The target was the Asp23/Gls24 family envelope stress response protein from Saccharomonospora.

Target sequence: MTAPRGPGLVDGVDVDRVADTTRACPGVLGLEGGVARPAQAPAVSYLPGRTVPGVRVESDRVTVQVIGEWGVPIPELGRRIQAAVAPHVAGRRVDVIVARLAGAPTERADFEFEL

Starting binder sequence: MRTLKEREITLRDEDGERVPATVRVEFDEEYDEYVVTVETEDGPVVRVYIDEDGNIYAEVFNNLPLKFEDGTLGFANAEPTRRELEKFLR

Predicted complex (target, then binder):
Amino acid sequence: MTAPRGPGLVDGVDVDRVADTTRACPGVLGLEGGVARPAQAPAVSYLPGRTVPGVRVESDRVTVQVIGEWGVPIPELGRRIQAAVAPHVAGRRVDVIVARLAGAPTERADFEFEL
Amino acid sequence: MRTLKEREITLRDEDGERVPATVRVEFDEEYDEYVVTVETEDGPVVRVYIDEDGNIYAEVFNNLPLKFEDGTLGFANAEPTRRELEKFLR
């Protein structure tokens, strides 16, 4: 049994709602709160006594950082998350970071890279 | 950063209208990575970094819904490796 958390508001955005909505999207295996590349700010929200990994709120955008399921097209995954999260970001744009893919087959399957 | 290949493609918006875009493959000597950018006149839509081990980090920027037509950019269906990218660039 888990007690409900109090509201997770950061600059008018309910970051718990954003995280839960992101996590529910098909192709999302989890949220990632760390810094995936040099010079990037961590994708994390800080609340009293806790953090919400994988969600960062800025004045002009909300960034979500996810672990993506291998084999799901990255632009499709990103658009899916953007559409699902858009109602919860107080009019900000939604940027999606796929920090890594997981679930790749044991032997590397060739991918198609065709332009 | 050094551009290795650049190609024009067409994306579709939600209404089915054609949106011109560019796919650019660059090599970043500092991090030993390929960087694949898809961008429109309004800026980048997708950027994918592929390191020497084939690991992927990707950014999806566009707030406007854009659709990739099937078969126009296949890296999104699987984890690309440096070998597969190099075959594309040949």

All structures and effects were computed rather than measured, with each effect resting on how a prediction model judged the interface.

## Step 1: F75M and E79K

The binder changes F75M and E79K left the modelled interface about the same. In the binder's first helix, F75 had rested against target F111 and F113, whereas methionine only grazed target E112 and F113. The binder's loop residue E79 had lain against target W70 and L101, and lysine kept just a faint touch on W70. These thinner contacts carried no evident cost, and the starting design remained the running best.

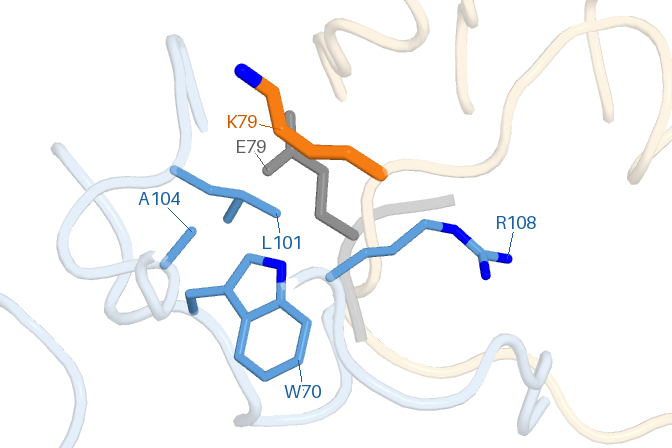
Binder change E79K with target W70, L101, A104 and R108, showing the old side chain in gray, the new one in orange and the target residues in blue. These views use one predicted model apiece and draw its polar contacts as dashes; some don't hold up in repeat predictions, and the text doesn't count them.

## Step 2: I56D and L73K

With I56D and L73K, the modelled interaction got weaker, and both were dropped. Binder position 56, in the fifth strand, lightly touched target V98 through L101 with either side chain, but aspartate no longer reached target I74. Lysine at binder position 73 gave up leucine's contacts with target F113 and L115. Each change put a charge near nonpolar side chains, so either could have been responsible.

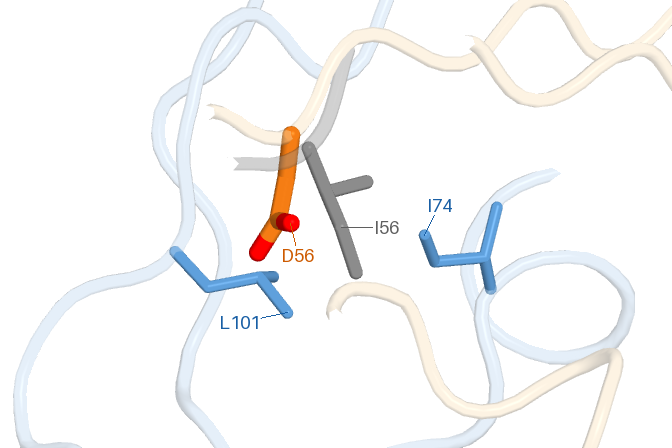
Binder change I56D with target I74 and L101.

## Step 3: V60H and N77W

V60H and N77W brought a predicted loss and were not kept. In the binder's fifth strand, V60 had sat against target G78 and made backbone hydrogen bonds to target Q82 and V96. Histidine kept the V96 pairing and reached target I74, but lost the Q82 bond. Binder W77 settled against target P73 and P75 and bonded to the I74 backbone. The binder also shifted, and its R7 and V23 left target L115. The larger side chains may have won local contacts at the expense of the overall fit.

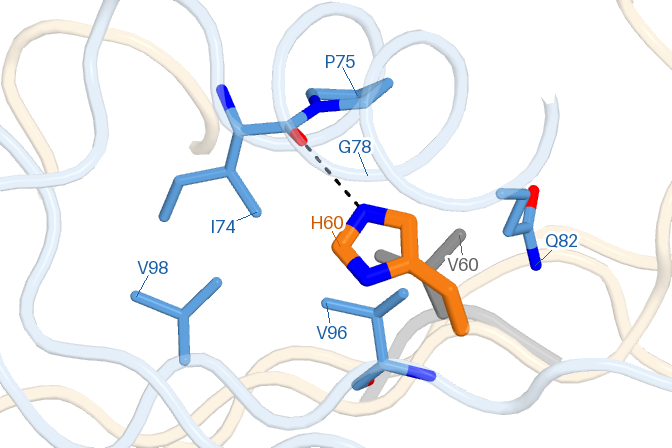
Binder change V60H with target I74, P75, G78, Q82, V96 and V98.

## Step 4: D53F and Y57T

After D53F and Y57T, the modelled interface improved, making this the running best. Y57, in the binder's fifth strand, had spread across target A36, R37, I97 and A99 and hydrogen-bonded to target Q40. Threonine stayed against R37 and bonded to the backbone of A99. Small, beta-branched side chains suit strands, so it may have helped the binder and target strands pair. Binder loop position 53 had no lasting target contact before or after, although an indirect contribution could not be excluded.

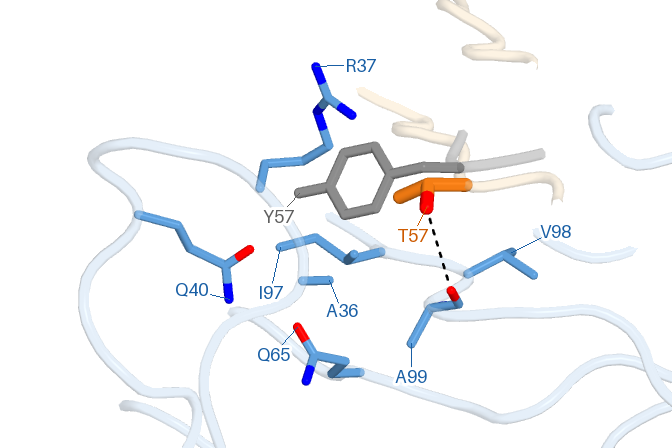
Binder change Y57T with target A36, R37, Q40, I97 and A99.

## Step 5: T72N and E79V

T72N and E79V produced neither a predicted gain nor a loss, so the running best stood. Binder T72 had only brushed target E114, and asparagine made no consistent contact. Valine at binder position 79 exchanged glutamate's contact with target W70 for glancing ones with target W70, I74 and L101. A short nonpolar side chain apparently gained little from these hydrophobic neighbours.

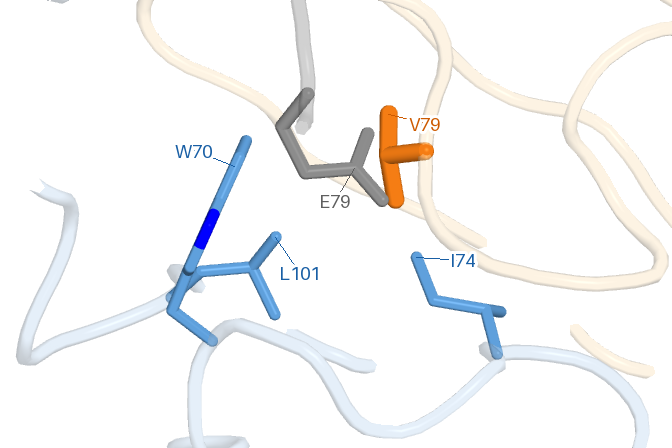
Binder change E79V with target W70, I74 and L101.

## Step 6: A58I and L73I

A58I and L73I made the modelled interface deteriorate sharply and were discarded. Like alanine, isoleucine at binder position 58 met target I74 and paired with the backbone of target V98. However, the binder moved: its I56 left target L101, its T57 lost the bond to target A99, and its A76 left target P73. A new contact between binder I73 and target F113 did not compensate. One plausible reading was that extra bulk at position 58 displaced the neighbouring strand residues.

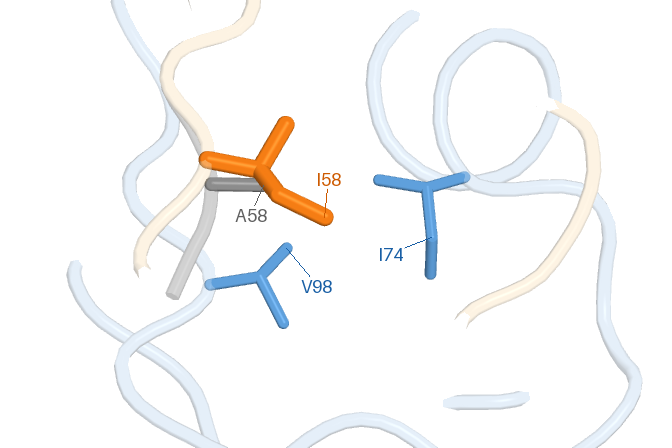
Binder change A58I with target I74 and V98.

## Step 7: T57Y and F88P

Combining T57Y with F88P gave a large predicted loss, and neither was carried forward. Binder Y57 recovered its earlier contacts with target A36, R37, Q40, I97 and A99, but lacked threonine's bond to the A99 backbone. In the binder's second helix, proline removed the contact of F88 with target F113, and the binder changed position. Proline cannot donate a backbone hydrogen bond, so a disturbed helix may have contributed.

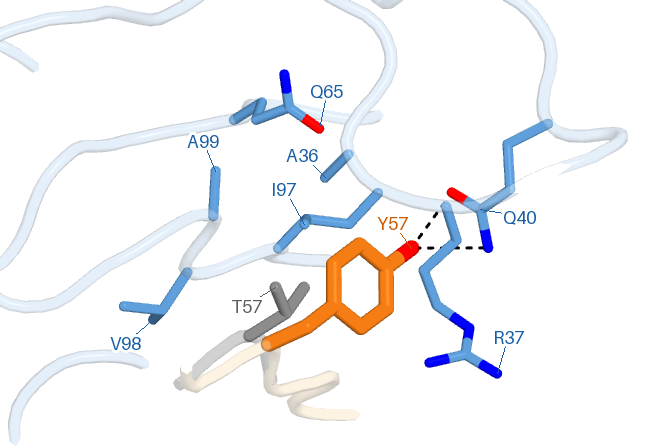
Binder change T57Y with target A36, R37, Q40, I97 and A99.

## Step 8: A58D and F88K

With A58D and F88K, the modelled interaction got much weaker, and the pair was rejected. The binder could no longer be placed reliably on the target, leaving no new contacts to interpret. Previously, binder A58 had nestled against target I74 while pairing with target V98, and binder F88 had touched target F113. Burying aspartate beside I74 would probably be costly, because a charged group there would have to shed water, but lysine could have shared the blame.

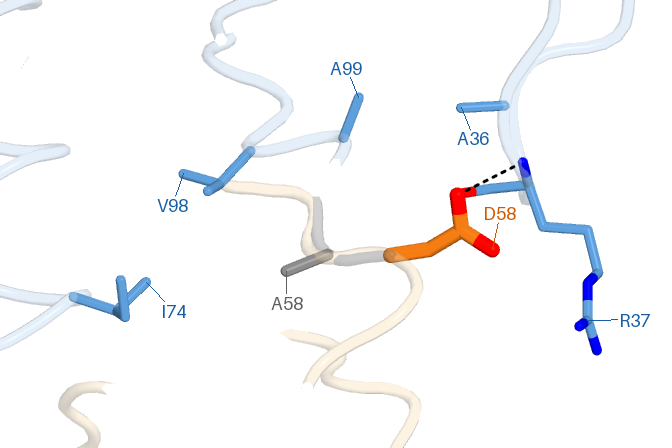
Binder change A58D with target A36, R37, I74, V98 and A99.

## Step 9: V48T and L73A

V48T and L73A made no appreciable difference to the modelled interaction and were not adopted. Neither binder position, 48 in the fourth strand or 73 in the first helix, held a persistent target contact before or after. The binder shifted and its A76 came away from target P73, which suggested that this contact was dispensable.

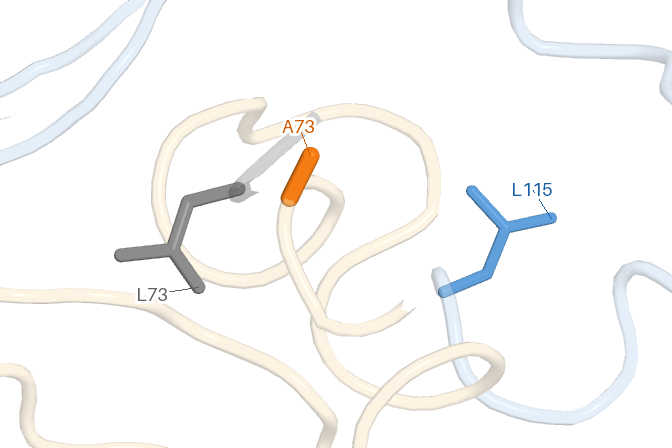
Binder change L73A with target L115.

## Step 10: F61D and A78D

Under F61D and A78D, the modelled interface deteriorated, so the running best was retained. The binder's loop residue F61 had skimmed target Q82, V94 and D95. Aspartate made a backbone hydrogen bond to target R93, but also lay against the acidic D95. Binder A78 had touched target D110, a contact that aspartate lost. Both changes put a negative charge near a target aspartate, making repulsion a reasonable explanation at either site.

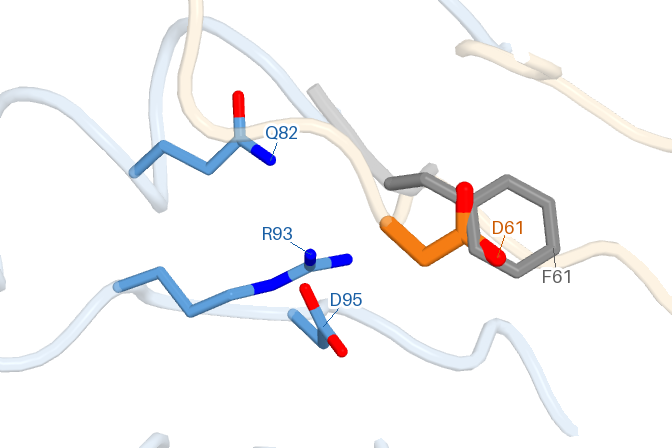
Binder change F61D with target Q82, R93 and D95.

## Step 11: A78Q and F88I

With A78Q and F88I, the modelled interface held level, and neither change was kept. Glutamine at binder position 78 leaned on target W70, whereas alanine had met target D110. Isoleucine at binder position 88 lost the contact with target F113. Either the effects offset each other or these contacts mattered little.

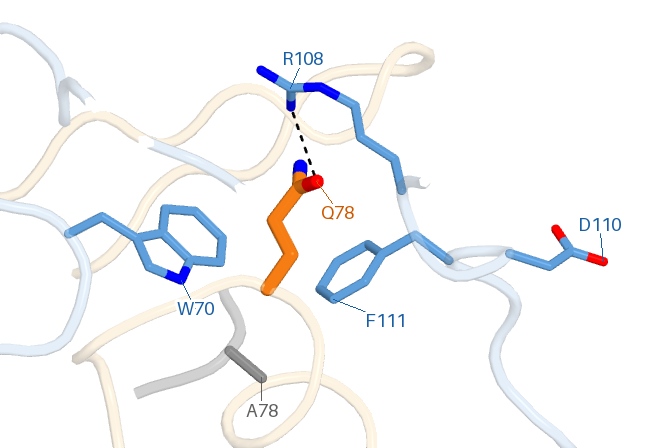
Binder change A78Q with target W70, R108, D110 and F111.

## Step 12: E33Y and T57Y

E33Y and T57Y led to a predicted loss and were set aside. E33, in the binder's third strand, had formed a salt bridge with target R37, and tyrosine found no stable partner in its place. Binder Y57 covered target A36, R37, Q40 and I97, again without the bond to the target A99 backbone. Both returns to Y57 had now fared poorly, but each had a companion change, and here the missing charge pair could have explained the result alone.

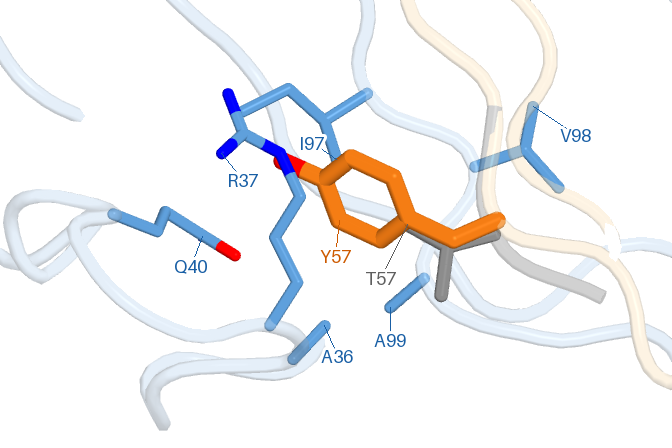
Binder change T57Y with target A36, R37, Q40, I97, V98 and A99.

## Step 13: L64P and N77L

After L64P and N77L, the modelled interaction got stronger, and both entered the running best. Binder N77 had made a backbone hydrogen bond to target W70, while leucine only grazed target I74. Binder loop position 64 had no regular target contact in either form. The binder resettled, losing the bonds from its T57 to target A99 and from its V60 to target Q82. These contacts did not explain the gain. Proline may have stiffened the loop, or leucine may have suited the nonpolar surface near I74.

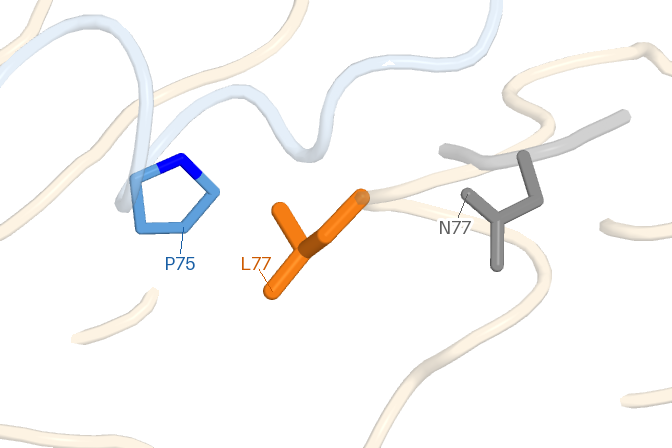
Binder change N77L with target P75, the old binder laid onto the new pose.

## Step 14: F61I and L77F

F61I and L77F left the modelled interaction essentially unchanged, so the running best stayed in place. Binder position 61 traded a backbone hydrogen bond to target Q82 for contact with target D95. Binder F77 bonded to the backbone of target I74 and rested on target P75, which binder V46 also reached. A more extensive set of contacts thus did not guarantee a predicted gain.

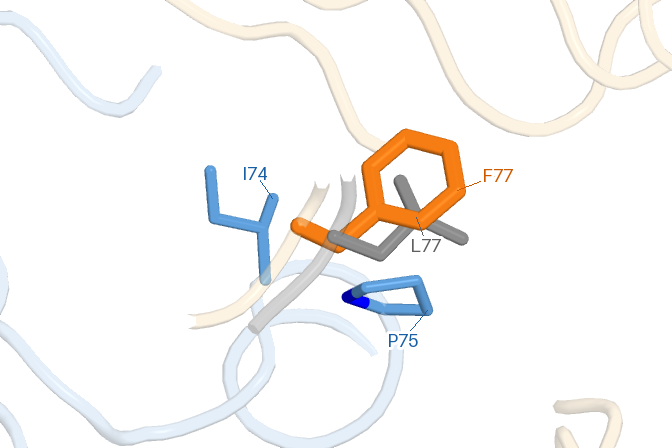
Binder change L77F with target I74 and P75.

## Step 15: L77M and E79K

With L77M and E79K, the modelled interface neither improved nor deteriorated, and the pair was not retained. Binder M77 made the same contacts with target I74 and P75 as phenylalanine had, and binder K79 lay more fully against target W70. Elsewhere, binder V46 met target P75, while binder T57 and V60 bonded to target R37 and Q82, respectively. Position 77 appeared to tolerate several hydrophobic side chains.

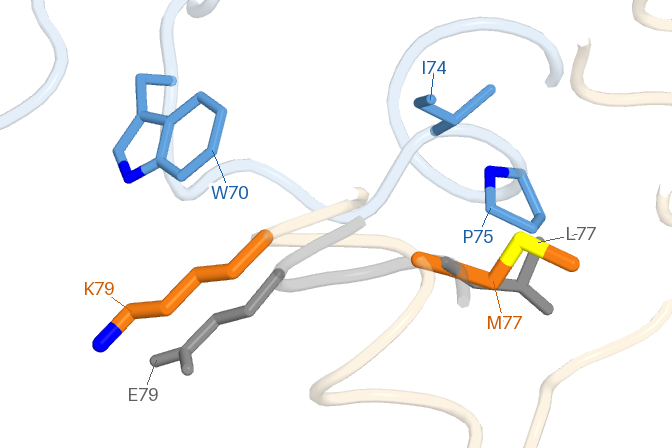
Binder changes L77M and E79K with target W70, I74 and P75.

## Step 16: F61R and N62G

F61R and N62G were neutral in the prediction and were not carried forward. Binder R61 kept the backbone bond to target Q82 and lay against target R93, bringing like charges together. Binder N62 had only brushed Q82, whereas glycine made backbone hydrogen bonds with target V94 and D95. Glycine's flexibility may have allowed these bonds, with repulsion between the arginines perhaps cancelling the benefit.

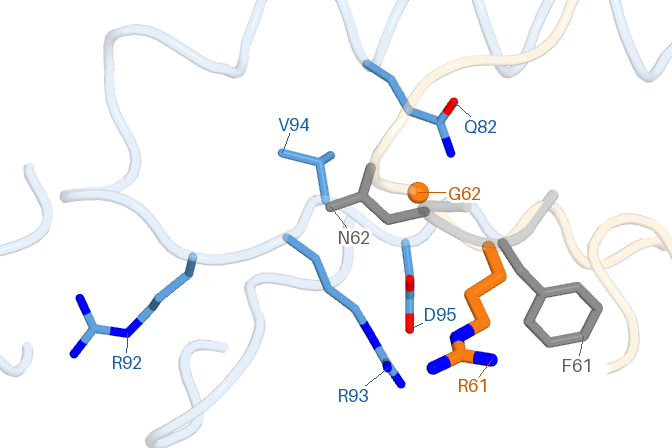
Binder changes F61R and N62G with target Q82, R92, R93, V94 and D95.

## Step 17: V60H and N62W

V60H and N62W caused a large predicted loss, and both were dropped. Binder H60 preserved the backbone pairing with target V96, bonded to the backbone of target I74 and pressed against target P75 and G78. Binder W62 spread over target Q82, R93 and V94. The added contacts did not themselves account for the loss. However, histidine at position 60 had now featured in two losing pairs, suggesting that valine's smaller, nonpolar side chain fitted better against the target helix.

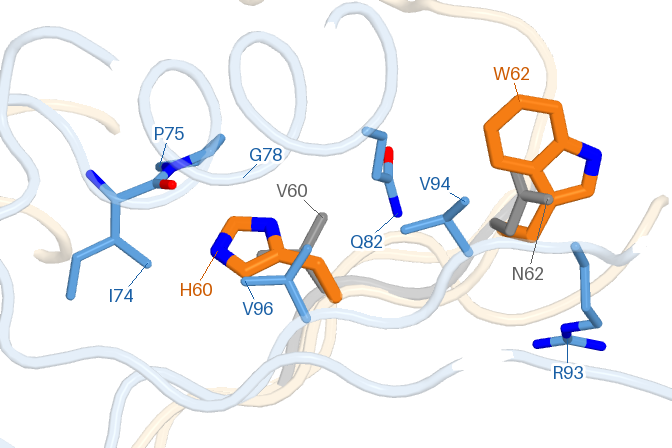
Binder changes V60H and N62W with target I74, P75, G78, Q82, R93, V94 and V96.

## Step 18: Y49K and P80F

Following Y49K and P80F, the modelled interface deteriorated severely, leaving the running best as it was. Lysine at position 49, in the binder's fourth strand, still lay against target R37, but replaced an aromatic partner for arginine with a positive charge. The binder's loop residue P80 had fitted against target W70 and L101, and phenylalanine held neither contact. Charge repulsion, loss of proline's compact ring and backbone constraint, or both could have been the cause.

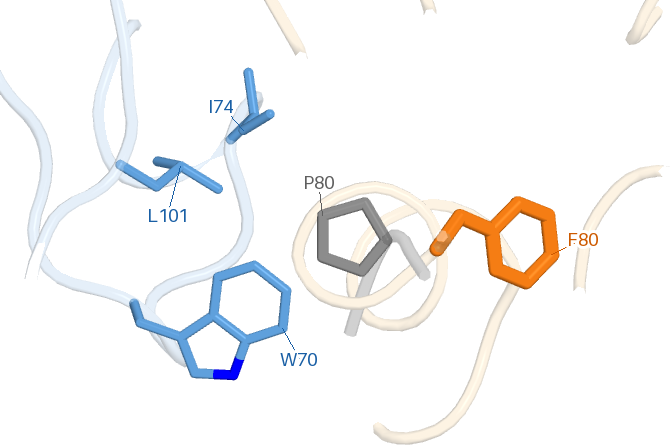
Binder change P80F with target W70, I74 and L101.

## Step 19: I56V and E79N

I56V and E79N yielded a predicted gain and joined the running best. Binder V56 maintained the contact with target L101 using a smaller side chain. Binder N79 hydrogen-bonded to target W70, which glutamate had only skimmed. Binder V46 also reached target P75, and binder T57 bonded to target R37, but both contacts had appeared in step 15 without benefit. The W70 bond or the trimmer strand residue therefore seemed the likelier source.

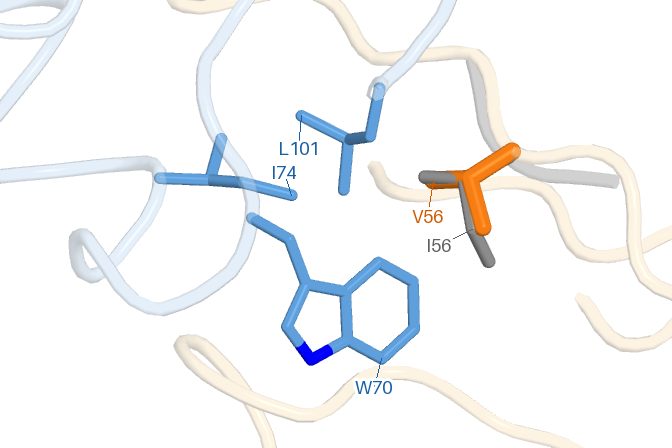
Binder change I56V with target W70, I74 and L101.

## The overall best design

Final binder sequence: MRTLKEREITLRDEDGERVPATVRVEFDEEYDEYVVTVETEDGPVVRVYIDEFGNVTAEVFNNPPLKFEDGTLGFALANPTRRELEKFLR

This design carried D53F, I56V, Y57T, L64P, N77L and E79N. Together they gave a large predicted gain over the start, and the interface was modelled with confidence.

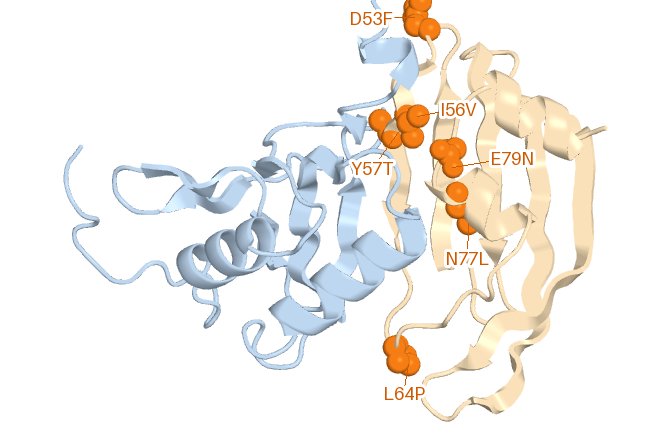
The whole final complex, with the target in pale blue, the binder in pale orange and the side chains that differed from the start as orange spheres.

## What the target wanted from a binder

The predictions favored a binder strand that paired with the backbone of target V96 and V98 and carried compact side chains. Binder V56 met target L101, A58 fitted against target I74, and V60 sat on target G78. Binder T57 hydrogen-bonded to target R37, which was also served by the binder's acidic E33 and aromatic Y49.

Next to this strand, the predictions favored nonpolar cover for target I74 and P75, supplied by binder V46, V48, F68 and L77. Phenylalanine and methionine also appeared acceptable at position 77. Target W70 was met by a hydrogen bond from binder N79 and by the ring of binder P80, which also touched target L101. The starting contacts with target F111, F113 and L115 were absent from the final interface.

Because changes came in pairs, preferences at single positions remained inferences. With that limit, the predictions favored avoiding bulk or charge at binder position 58, histidine at 60, tyrosine at 57, and aspartate at 56, 61 or 78. They also favored keeping binder E33, Y49 and P80, and leaving proline out of the binder's second helix at position 88.